# Shaping an Antibody Fv Against a Phage Related Protein

The target is Phage related protein, from *Bartonella*; the sequence shown may be one domain of it.

Target sequence: MKADMDKIIREEARLIILKGLACERSETLSSAMIERLLYSYGIRRDGDFVRNELAWMEDQGAVTLKCMGSVLIAALTERGARHLDRSFSIEGIKRPKRSSIKDEVKDAQGRSWTVNSD

The binder is an antibody Fv. Its residues carry the prefix H: (heavy chain) or L: (light chain) and are numbered sequentially along each chain; residues without a prefix belong to the target.

Starting binder: VH: EVKLLESGGGLVKPGGSLKLSCTASGISVSVIWMSWVRQIPEKRLEWVASISYQGNIRYPDSVAGRFTISRDNVRNILYLQMSSLRSEDTALYYCARGGPLDYWGQGTLVTVSS VL: DIVMTQAAFSNPVTLGTSASISCRSTKSLLNSNGLTSLYWYLQKPGQSPQLLIYQAPFRASGVPNRFSSSGSGTDFTLRISRVEAEDVGVYYCAQDSQTSSTFGGGTKLEIK

Predicted starting complex, target first:
């Protein structure tokens, strides 16, 4: 039961991270900003959780990572972007809604906007 | 391999209209930021339009109200509809992908001259 | 809007030595997320611009480490160690805020 919920939380967090990266004009976020992003979705996990999820996502090719001191800088890849448009599926990341369905996405400051996919 | 190919440039009189196209392959235009950037010959680069994954659209004041960025996600084409063209709009128009603009097309030339 | 300023020409350099290209912005480029929204592009003769540095100081994929960016706030430098003939072209700095993107006027790299 607890292990199943933890898997669900990780899969959800990974999708939220991809959506957050895609919303940024730079397509990058720091691990500190990702922690805040996850908090705004009710996923209240620490920096170690974020680092572990980013490492896993890099292993899957969904993001690239660079280090700046103790902070990771995550960037969206083409493979991660294709998971978002459903042209490719990354096992272990929650499947996004179909592109014609609006999603609410929050930025790292918790501000909401609507995602339109044509 | 990501490729971007612009088309639709040409000679047009002031006040006229043109629609530029950018055909993309290797990635979907619907899942990343896409931009139009123009270059005055021999001179500076100027950003003229962007559209995000979310469909958020941005323009500088110099073209706001005259240019419209759009996309066809099925055909994987980015568009720039230009109207009320002026001589200062004469430039080589590039489409570029991503927030960092890490892929650029070769450009299509727009000349606005009477 | 944020104005980006570059000199039109660099000091001429000898092949194999270092070059520096300066860029200044009218406002700080340090974002609330702790990243600096500064970008460097190279346009080689007859080619489209290519990305060298994104969210300074990070190098774009495939860019050799002899290219580096330094500086903070409003003053930035692109350094090219061991300049090669293929490095000839115009170097643009750019900023990319949530509302706009602006480019410097470009600095032409000159080789003696």
């Amino acid at each position: 039961m607890k292990a199943d919920m933890d898997k669900i939380i990780r899969e959800e967090a990974r999708l939220i991270i991809l959506k957050g990266l895609a919303c940024e004009r730079s397509e990058t976020l720091s691990s500190a900003m990702i922690e805040r992003l996850l908090y705004s979705y009710g996923i209240r996990r620490d920096g170690d959780f974020v680092r572990n999820e980013l490492a896993w996502m890099e292993d899957q090719g969904a993001v690239t990572l660079k280090c700046m001191g103790s902070v990771l800088i995550a960037a969206l890849t083409e493979r991660g972007a294709r998971h978002l448009d459903r042209s490719f599926s990354i096992e272990g990341i929650k499947r996004p809604k179909r592109s014609s369905i609006k999603d609410e996405v929050k930025d790292a400051q918790g501000r909401s906007w609507t995602v339109n996919s044509d | 391999e990501v490729k971007l190919l612009e088309s639709g440039g040409g000679l047009v009189k002031p006040g006229g209209s043109l629609k530029l196209s950018c055909t993309a392959s290797g990635i979907s235009v619907s899942v990343i930021w896409m931009s139009w950037v123009r270059q005055i010959p021999e001179k500076r680069l100027e950003w003229v339009a962007s559209i995000s994954y979310q469909g958020n659209i941005r323009y500088p004041d110099s073209v706001a109200g005259r240019f419209t960025i759009s996309r066809d996600n099925v055909r994987n084409i980015l568009y720039l509809q230009m109207s009320s063209l002026r001589s200062e709009d004469t430039a080589l128009y590039y489409c570029a992908r991503g927030g960092p603009l890490d892929y650029w097309g070769q450009g299509t030339l727009v000349t606005v001259s009477s | 809007d944020i104005v980006m300023t570059q000199a039109a020409f660099s000091n001429p350099v000898t092949l194999g030595t270092s070059a520096s290209i300066s860029c200044r912005s009218t406002k700080s480029l340090l974002n609330s997320n702790g990243l600096t929204s500064l970008y460097w592009y190279l346009q080689k003769p007859g080619q489209s611009p290519q990305l060298l540095i994104y969210q300074a100081p990070f190098r774009a994929s495939g860019v050799p480490n002899r290219f580096s960016s330094s500086g903070s706030g409003t003053d930035f430098t692109l350094r090219i160690s061991r300049v090669e003939a293929e490095d000839v072209g115009v170097y643009y700095c750019a900023q990319d805020s949530q509302t706009s993107s602006t480019f410097g006027g470009g600095t032409k790299l000159e080789i003696k």

Every structure and every binding outcome below was computed, not measured, so whether any of these designs really binds is unknown.

## The first heavy-chain loop and the R25 contacts

It was through W to F at position H:33 that the binder was first modified, and its predicted affinity for the target fell. H:W33, in CDR-H1, had used its side chain to hydrogen-bond to the backbone of E24 while lying against E24 and R25, in a target loop. With F the model gave no placement reliable enough to read contacts from. A likely reason is that F keeps an aromatic ring but cannot form a side-chain hydrogen bond. The starting binder remained the working design.

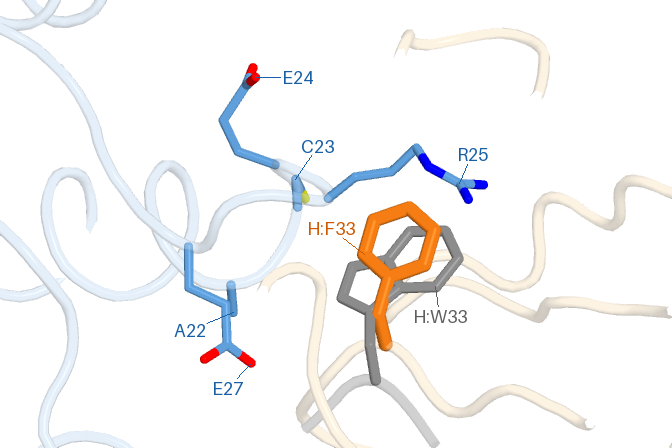
Replacement of W by F at position H:33 (old side chain gray, new one orange), with target residues A22, C23, E24, R25 and E27 in blue. Each close-up shows one of several predicted models, with close polar atoms joined by dashes; the description keeps to bonds found in a majority of the models.

Note on R to K at position H:58 with D to L at L:96 and S to N at L:97: together they were predicted to improve affinity for the target. H:58 lies in CDR-H2, the other two in CDR-L3. L:D96 had formed a salt bridge with R25, whereas L:L96 only grazed it; L:97 stayed at the edge of R25, and H:K58 had no lasting contact. Elsewhere, H:W47 and H:S50 let go of R25, while the backbone of H:G99 bonded to R25 and E27, and L:Q55 gained a hydrogen bond to T28. These new bonds may have outweighed the lost salt bridge, but the three replacements cannot be separated. This became the working design.

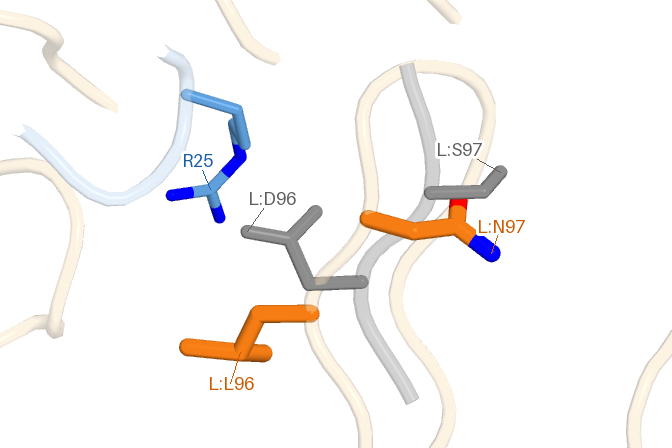
Replacements of D by L at position L:96 and S by N at L:97, beside target residue R25.

If I to W at position H:27 and W to N at H:33 were made, binding to the target would probably be badly compromised, according to the prediction. Both positions are in CDR-H1. H:I27 had leaned on E78, in a helix. H:W33 now hydrogen-bonded through its side chain to the backbone of A22 and E24, and covered E24, R25 and E27. Neither new residue was placed with confidence. N is polar but much smaller than W and has no aromatic ring, which may have cost contact surface, though H:W27 could share the blame. The working design was kept.

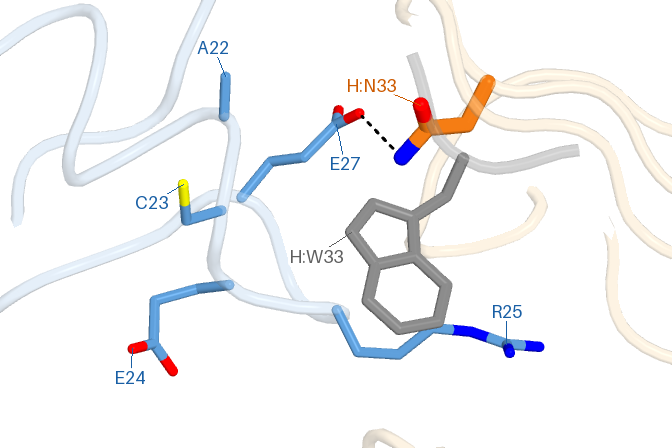
Replacement of W by N at position H:33, with target residues A22, C23, E24, R25 and E27.

## The first two heavy-chain loops over the helices

The interaction made by the variant with I to A at position H:32 and Q to E at H:54 was predicted to gain strength over the working design. In CDR-H1, H:I32 had grazed E27 and A81, and H:A32 still grazed E27. In CDR-H2, H:E54 rested against C23 just as H:Q54 had. The one clear gain was a hydrogen bond from H:S28, which had not been replaced, to D85. Such small changes do not really explain the result. Both replacements were carried forward.

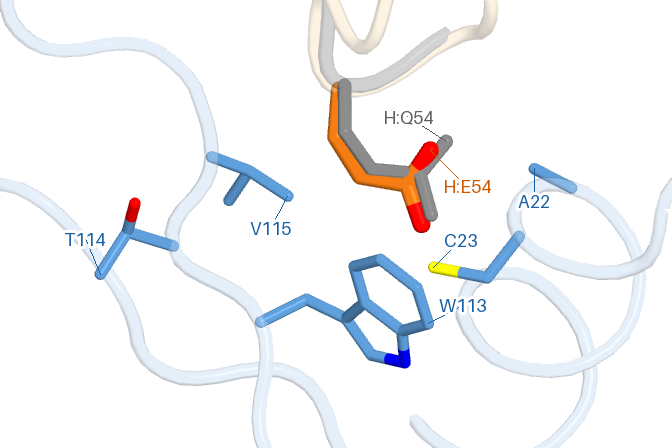
Replacement of Q by E at position H:54, near target residues A22, C23, W113, T114 and V115.

It was through S to Y at position H:28 and N to S at L:97 that the binder was modified next, and its predicted affinity for the target fell. H:S28, in CDR-H1, had hydrogen-bonded to D85 and lain against it. H:Y28 sat against R82 and S87 instead, while H:Y53 gained contact with L84. L:97 stayed at the fringe of R25 with either residue. The bulk of Y probably pushed position H:28 off D85, although L:S97 may have contributed. The working design did not change.

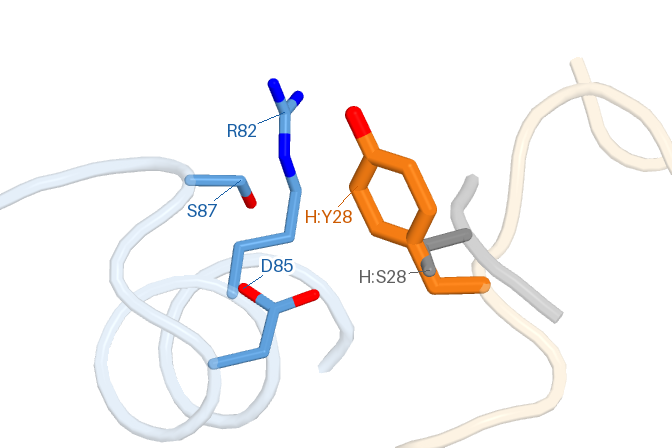
Replacement of S by Y at position H:28, with target residues R82, D85 and S87.

## The light-chain face over the strands

Note on Y to L at position L:39, Y to F at L:54, F to M at L:58 and Q to H at L:98: together they were predicted to leave affinity for the target about as it was. L:F54, beside CDR-L2, settled against T28 and A75, where L:Y54 had made only slight contact. In CDR-L2, L:M58 kept K66 and I73 but lost M68. L:L39, in CDR-L1, lost its light touch on S26, and L:H98, in CDR-L3, lost a side-chain hydrogen bond to the backbone of R25. The binder also shifted on the target, with heavy-chain contacts both won and lost, so the gains and losses may simply have balanced. None of the four was carried forward.

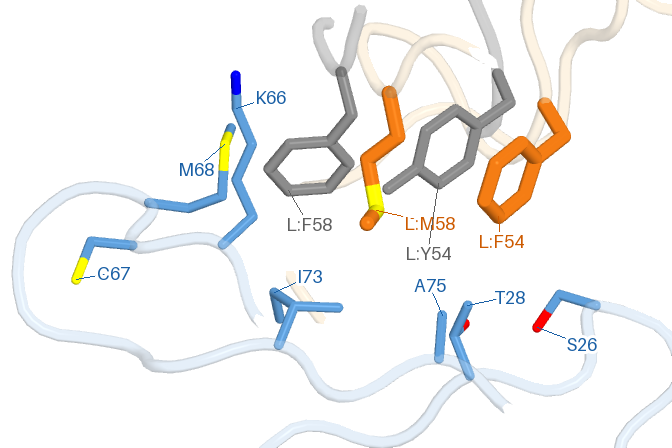
Replacements of F by M at position L:58 and Y by F at L:54, among target residues S26, T28, K66, C67, M68, I73 and A75.

If G to V at position L:34 were made, binding to the target would probably be untouched, according to the prediction. This CDR-L1 residue lightly met M68, in a strand, both before and after. V is only modestly larger than G, and the extra size seems to have reached nothing new. Scattered heavy-chain contacts appeared with K106, D103 and S117, yet no predicted benefit came with them. The working design stood.

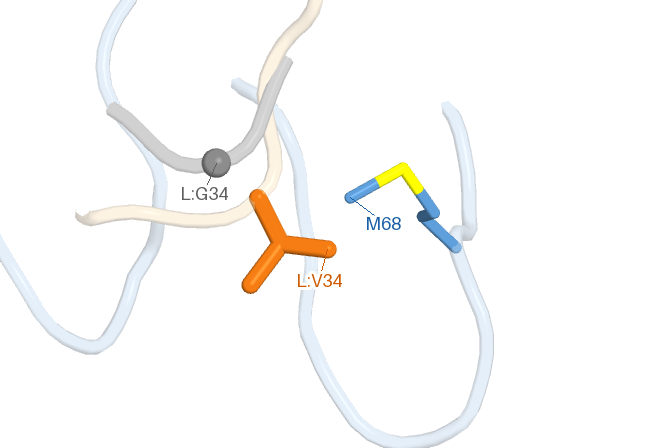
Replacement of G by V at position L:34, next to target residue M68.

## The third heavy-chain loop and its neighbors

The interaction made by the variant with D to P at position H:102 was predicted to gain strength over the working design. This CDR-H3 residue had no lasting contact with the target as D or as P. The binder nevertheless shifted: H:P100 came to rest on S26, while H:I27 left E78 and H:S28 lost its hydrogen bond to D85. Because this was a single replacement, the predicted gain belongs to it, but the contacts do not show why. H:P102 joined the working design.

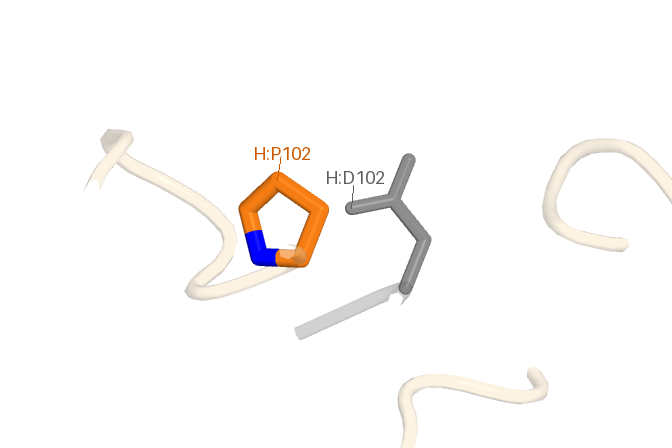
Replacement of D by P at position H:102, where no target residue is close enough to be drawn.

It was through S to N at position H:28, N to L at L:33 and N to Q at L:97 that the binder was modified, and its predicted affinity for the target fell. H:N28 still lay against D85, and L:L33, in CDR-L1, still lay against M33. At L:97, a backbone hydrogen bond to R25 gave way to slight contact. H:P100 also came away from S26, and L:S101 lost its hydrogen bond to R25. The weaker hold on R25 may account for the drop, but no single replacement can be blamed. The working design was retained.

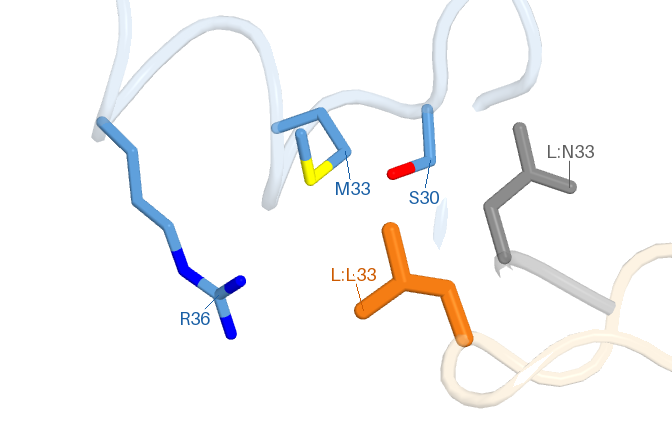
Replacement of N by L at position L:33, with target residues S30, M33 and R36.

Note on V to L at position H:31, I to L at H:57, K to Y at H:58 and N to D at L:33: together they were predicted to improve affinity for the target. H:L31, in CDR-H1, covered D85 as H:V31 had. In CDR-H2, H:L57 lost a faint contact with E104, and H:58 met nothing steadily before or after. L:D33 touched M33 more lightly than L:N33 had, and also grazed M68. Nothing here accounts for the gain, and credit cannot be divided among the four. All of them entered the working design.

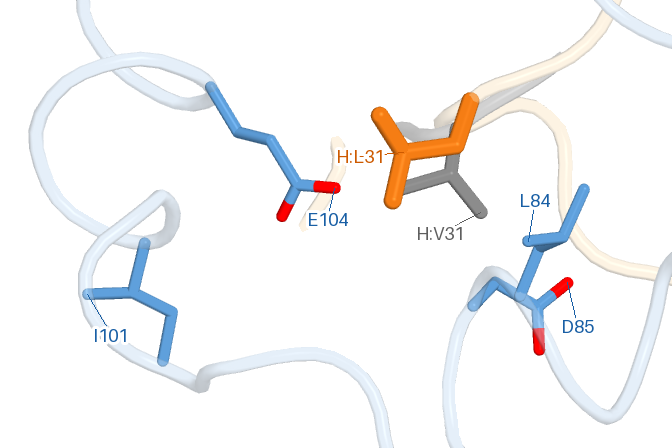
Replacement of V by L at position H:31, near target residues L84, D85, I101 and E104.

If S to E at position H:30, R to G at H:97 and R to F at L:59 were made, binding to the target would probably be compromised, according to the prediction. H:E30, in CDR-H1, gained a hydrogen bond to S100. In CDR-H3, however, H:R97 had formed a salt bridge with E78, and H:G97 reached nothing. L:F59, in CDR-L2, lost a slight contact with K66. The binder shifted too, and H:W33 moved off E27. Losing the positive charge opposite E78 is a plausible cause, though not an isolated one. The working design was unchanged.

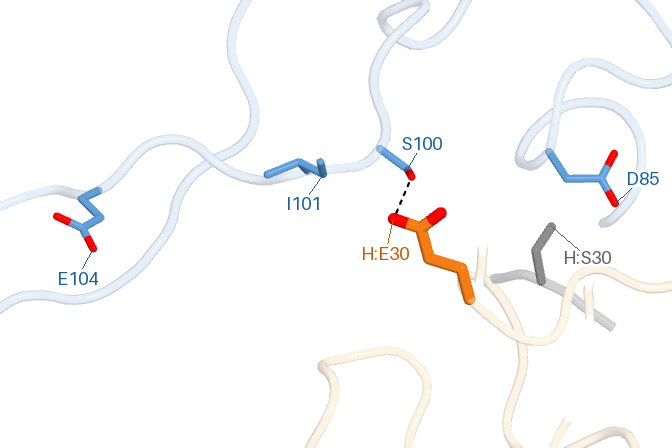
Replacement of S by E at position H:30, with target residues D85, S100, I101 and E104.

## Aromatic anchors and loop edges

The interaction made by the variant with W to Y at position H:33 and Y to W at L:54 was predicted to lose a great deal of strength against the working design. H:Y33 hydrogen-bonded to R25 and lay against it, but gave up the bonds to the backbone of A22 and E24 and the contact with E24 and E27. L:W54 kept T28 and A75 and added K66. H:P100 meanwhile left S26 and E27. Y is smaller than W, which may explain the narrower coverage at H:33; the part played by L:W54 is unknown. Neither replacement was kept.

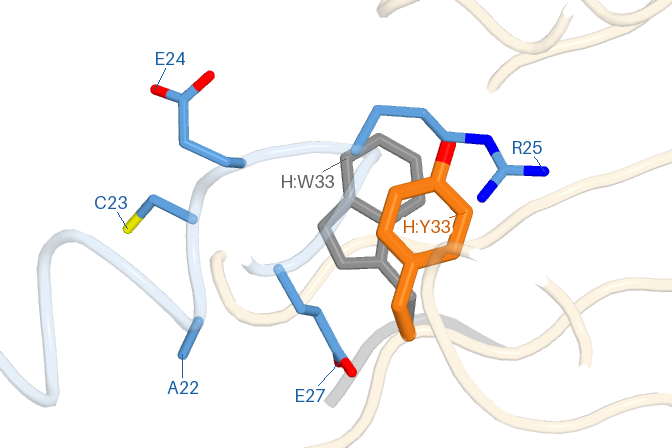
Replacement of W by Y at position H:33, with target residues A22, C23, E24, R25 and E27.

It was through G to T at position H:26 and Y to K at L:54 that the binder was modified, and its predicted affinity for the target fell. The backbone of H:G26, in CDR-H1, had hydrogen-bonded to R82; H:T26 merely grazed R82 and S87. L:K54 traded the contact with T28 and A75 for a light touch on A75 and L76. The binder shifted, and the H:R97 salt bridge with E78 was lost. K lacks the aromatic ring of Y, which may have mattered, but H:T26 may have mattered as well. The working design stayed in place.

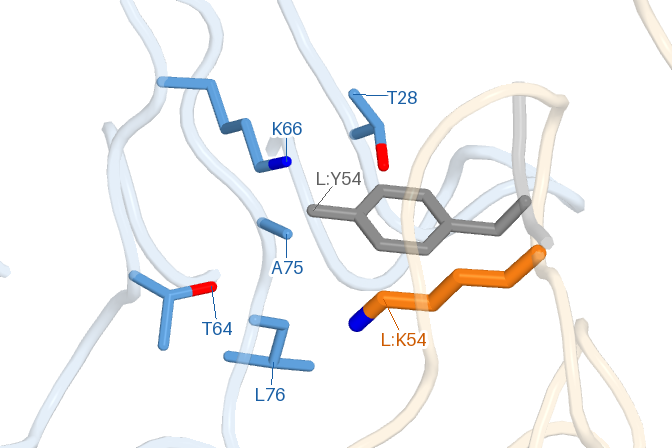
Replacement of Y by K at position L:54, with target residues T28, T64, K66, A75 and L76.

Note on L to M at position L:96 and S to E at L:101: together they were predicted to leave affinity for the target about as it was. Both lie in CDR-L3, facing R25. L:E101 turned a hydrogen bond into a salt bridge, as its negative charge would allow. Yet L:M96 held R25 less closely than L:L96 had, and the backbone of H:G99 lost its bond to R25, so the gain was probably offset. Neither replacement was adopted.

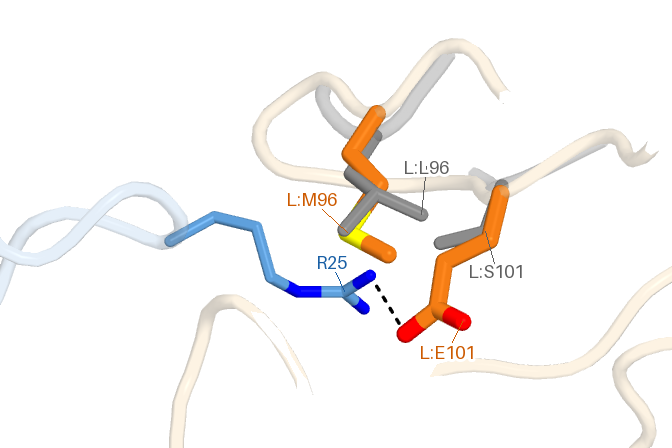
Replacements of S by E at position L:101 and L by M at L:96, around target residue R25.

## The best design

The best of the series was the one that brought in H:L31, H:L57, H:Y58 and L:D33 on top of the earlier gains. It was predicted to bind far better than the starting binder.

Best binder: VH: EVKLLESGGGLVKPGGSLKLSCTASGISVSLAWMSWVRQIPEKRLEWVASISYEGNLYYPDSVAGRFTISRDNVRNILYLQMSSLRSEDTALYYCARGGPLPYWGQGTLVTVSS VL: DIVMTQAAFSNPVTLGTSASISCRSTKSLLNSDGLTSLYWYLQKPGQSPQLLIYQAPFRASGVPNRFSSSGSGTDFTLRISRVEAEDVGVYYCAQLNQTSSTFGGGTKLEIK

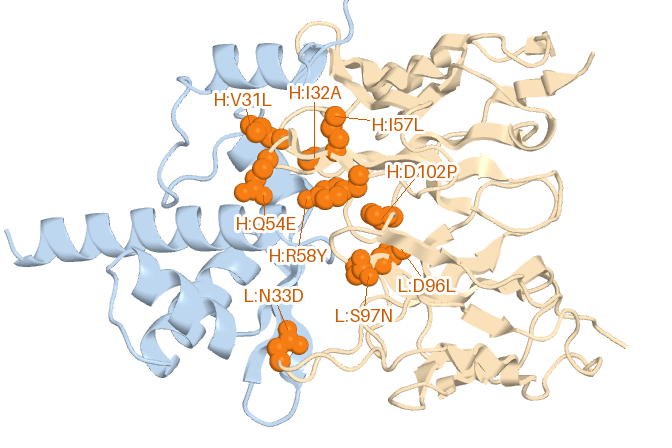
The whole complex, target pale blue and binder pale orange, with the side chains that differ from the starting binder shown as orange spheres.

## What this target wants from a binder

The predictions favor a large aromatic at H:33, specifically W, whose side chain bonds to the backbone of A22 and E24 while covering the loop from E24 to E27. F alone weakened predicted binding, and N and Y did so in company. Keep W there.

Around the helices, they favor a small S at H:28 beside D85, a positive R at H:97 opposite E78, and G at H:26, whose backbone bonds to R82. The evidence is softer here, since every replacement at these positions was tried alongside others.

Over the strands, an aromatic at L:54 looks suitable. F was tolerated within a group, K appeared in a weaker design, and W in a much weaker one that also lost H:W33.

R25 is met from several sides, but more charge facing it is not reliably rewarded: predicted binding improved in a design that lost the L:D96 salt bridge, and did not improve in one that gained a salt bridge at L:101. Finally, P at H:102 helped without touching the target, a reminder that contacts alone do not explain every predicted gain.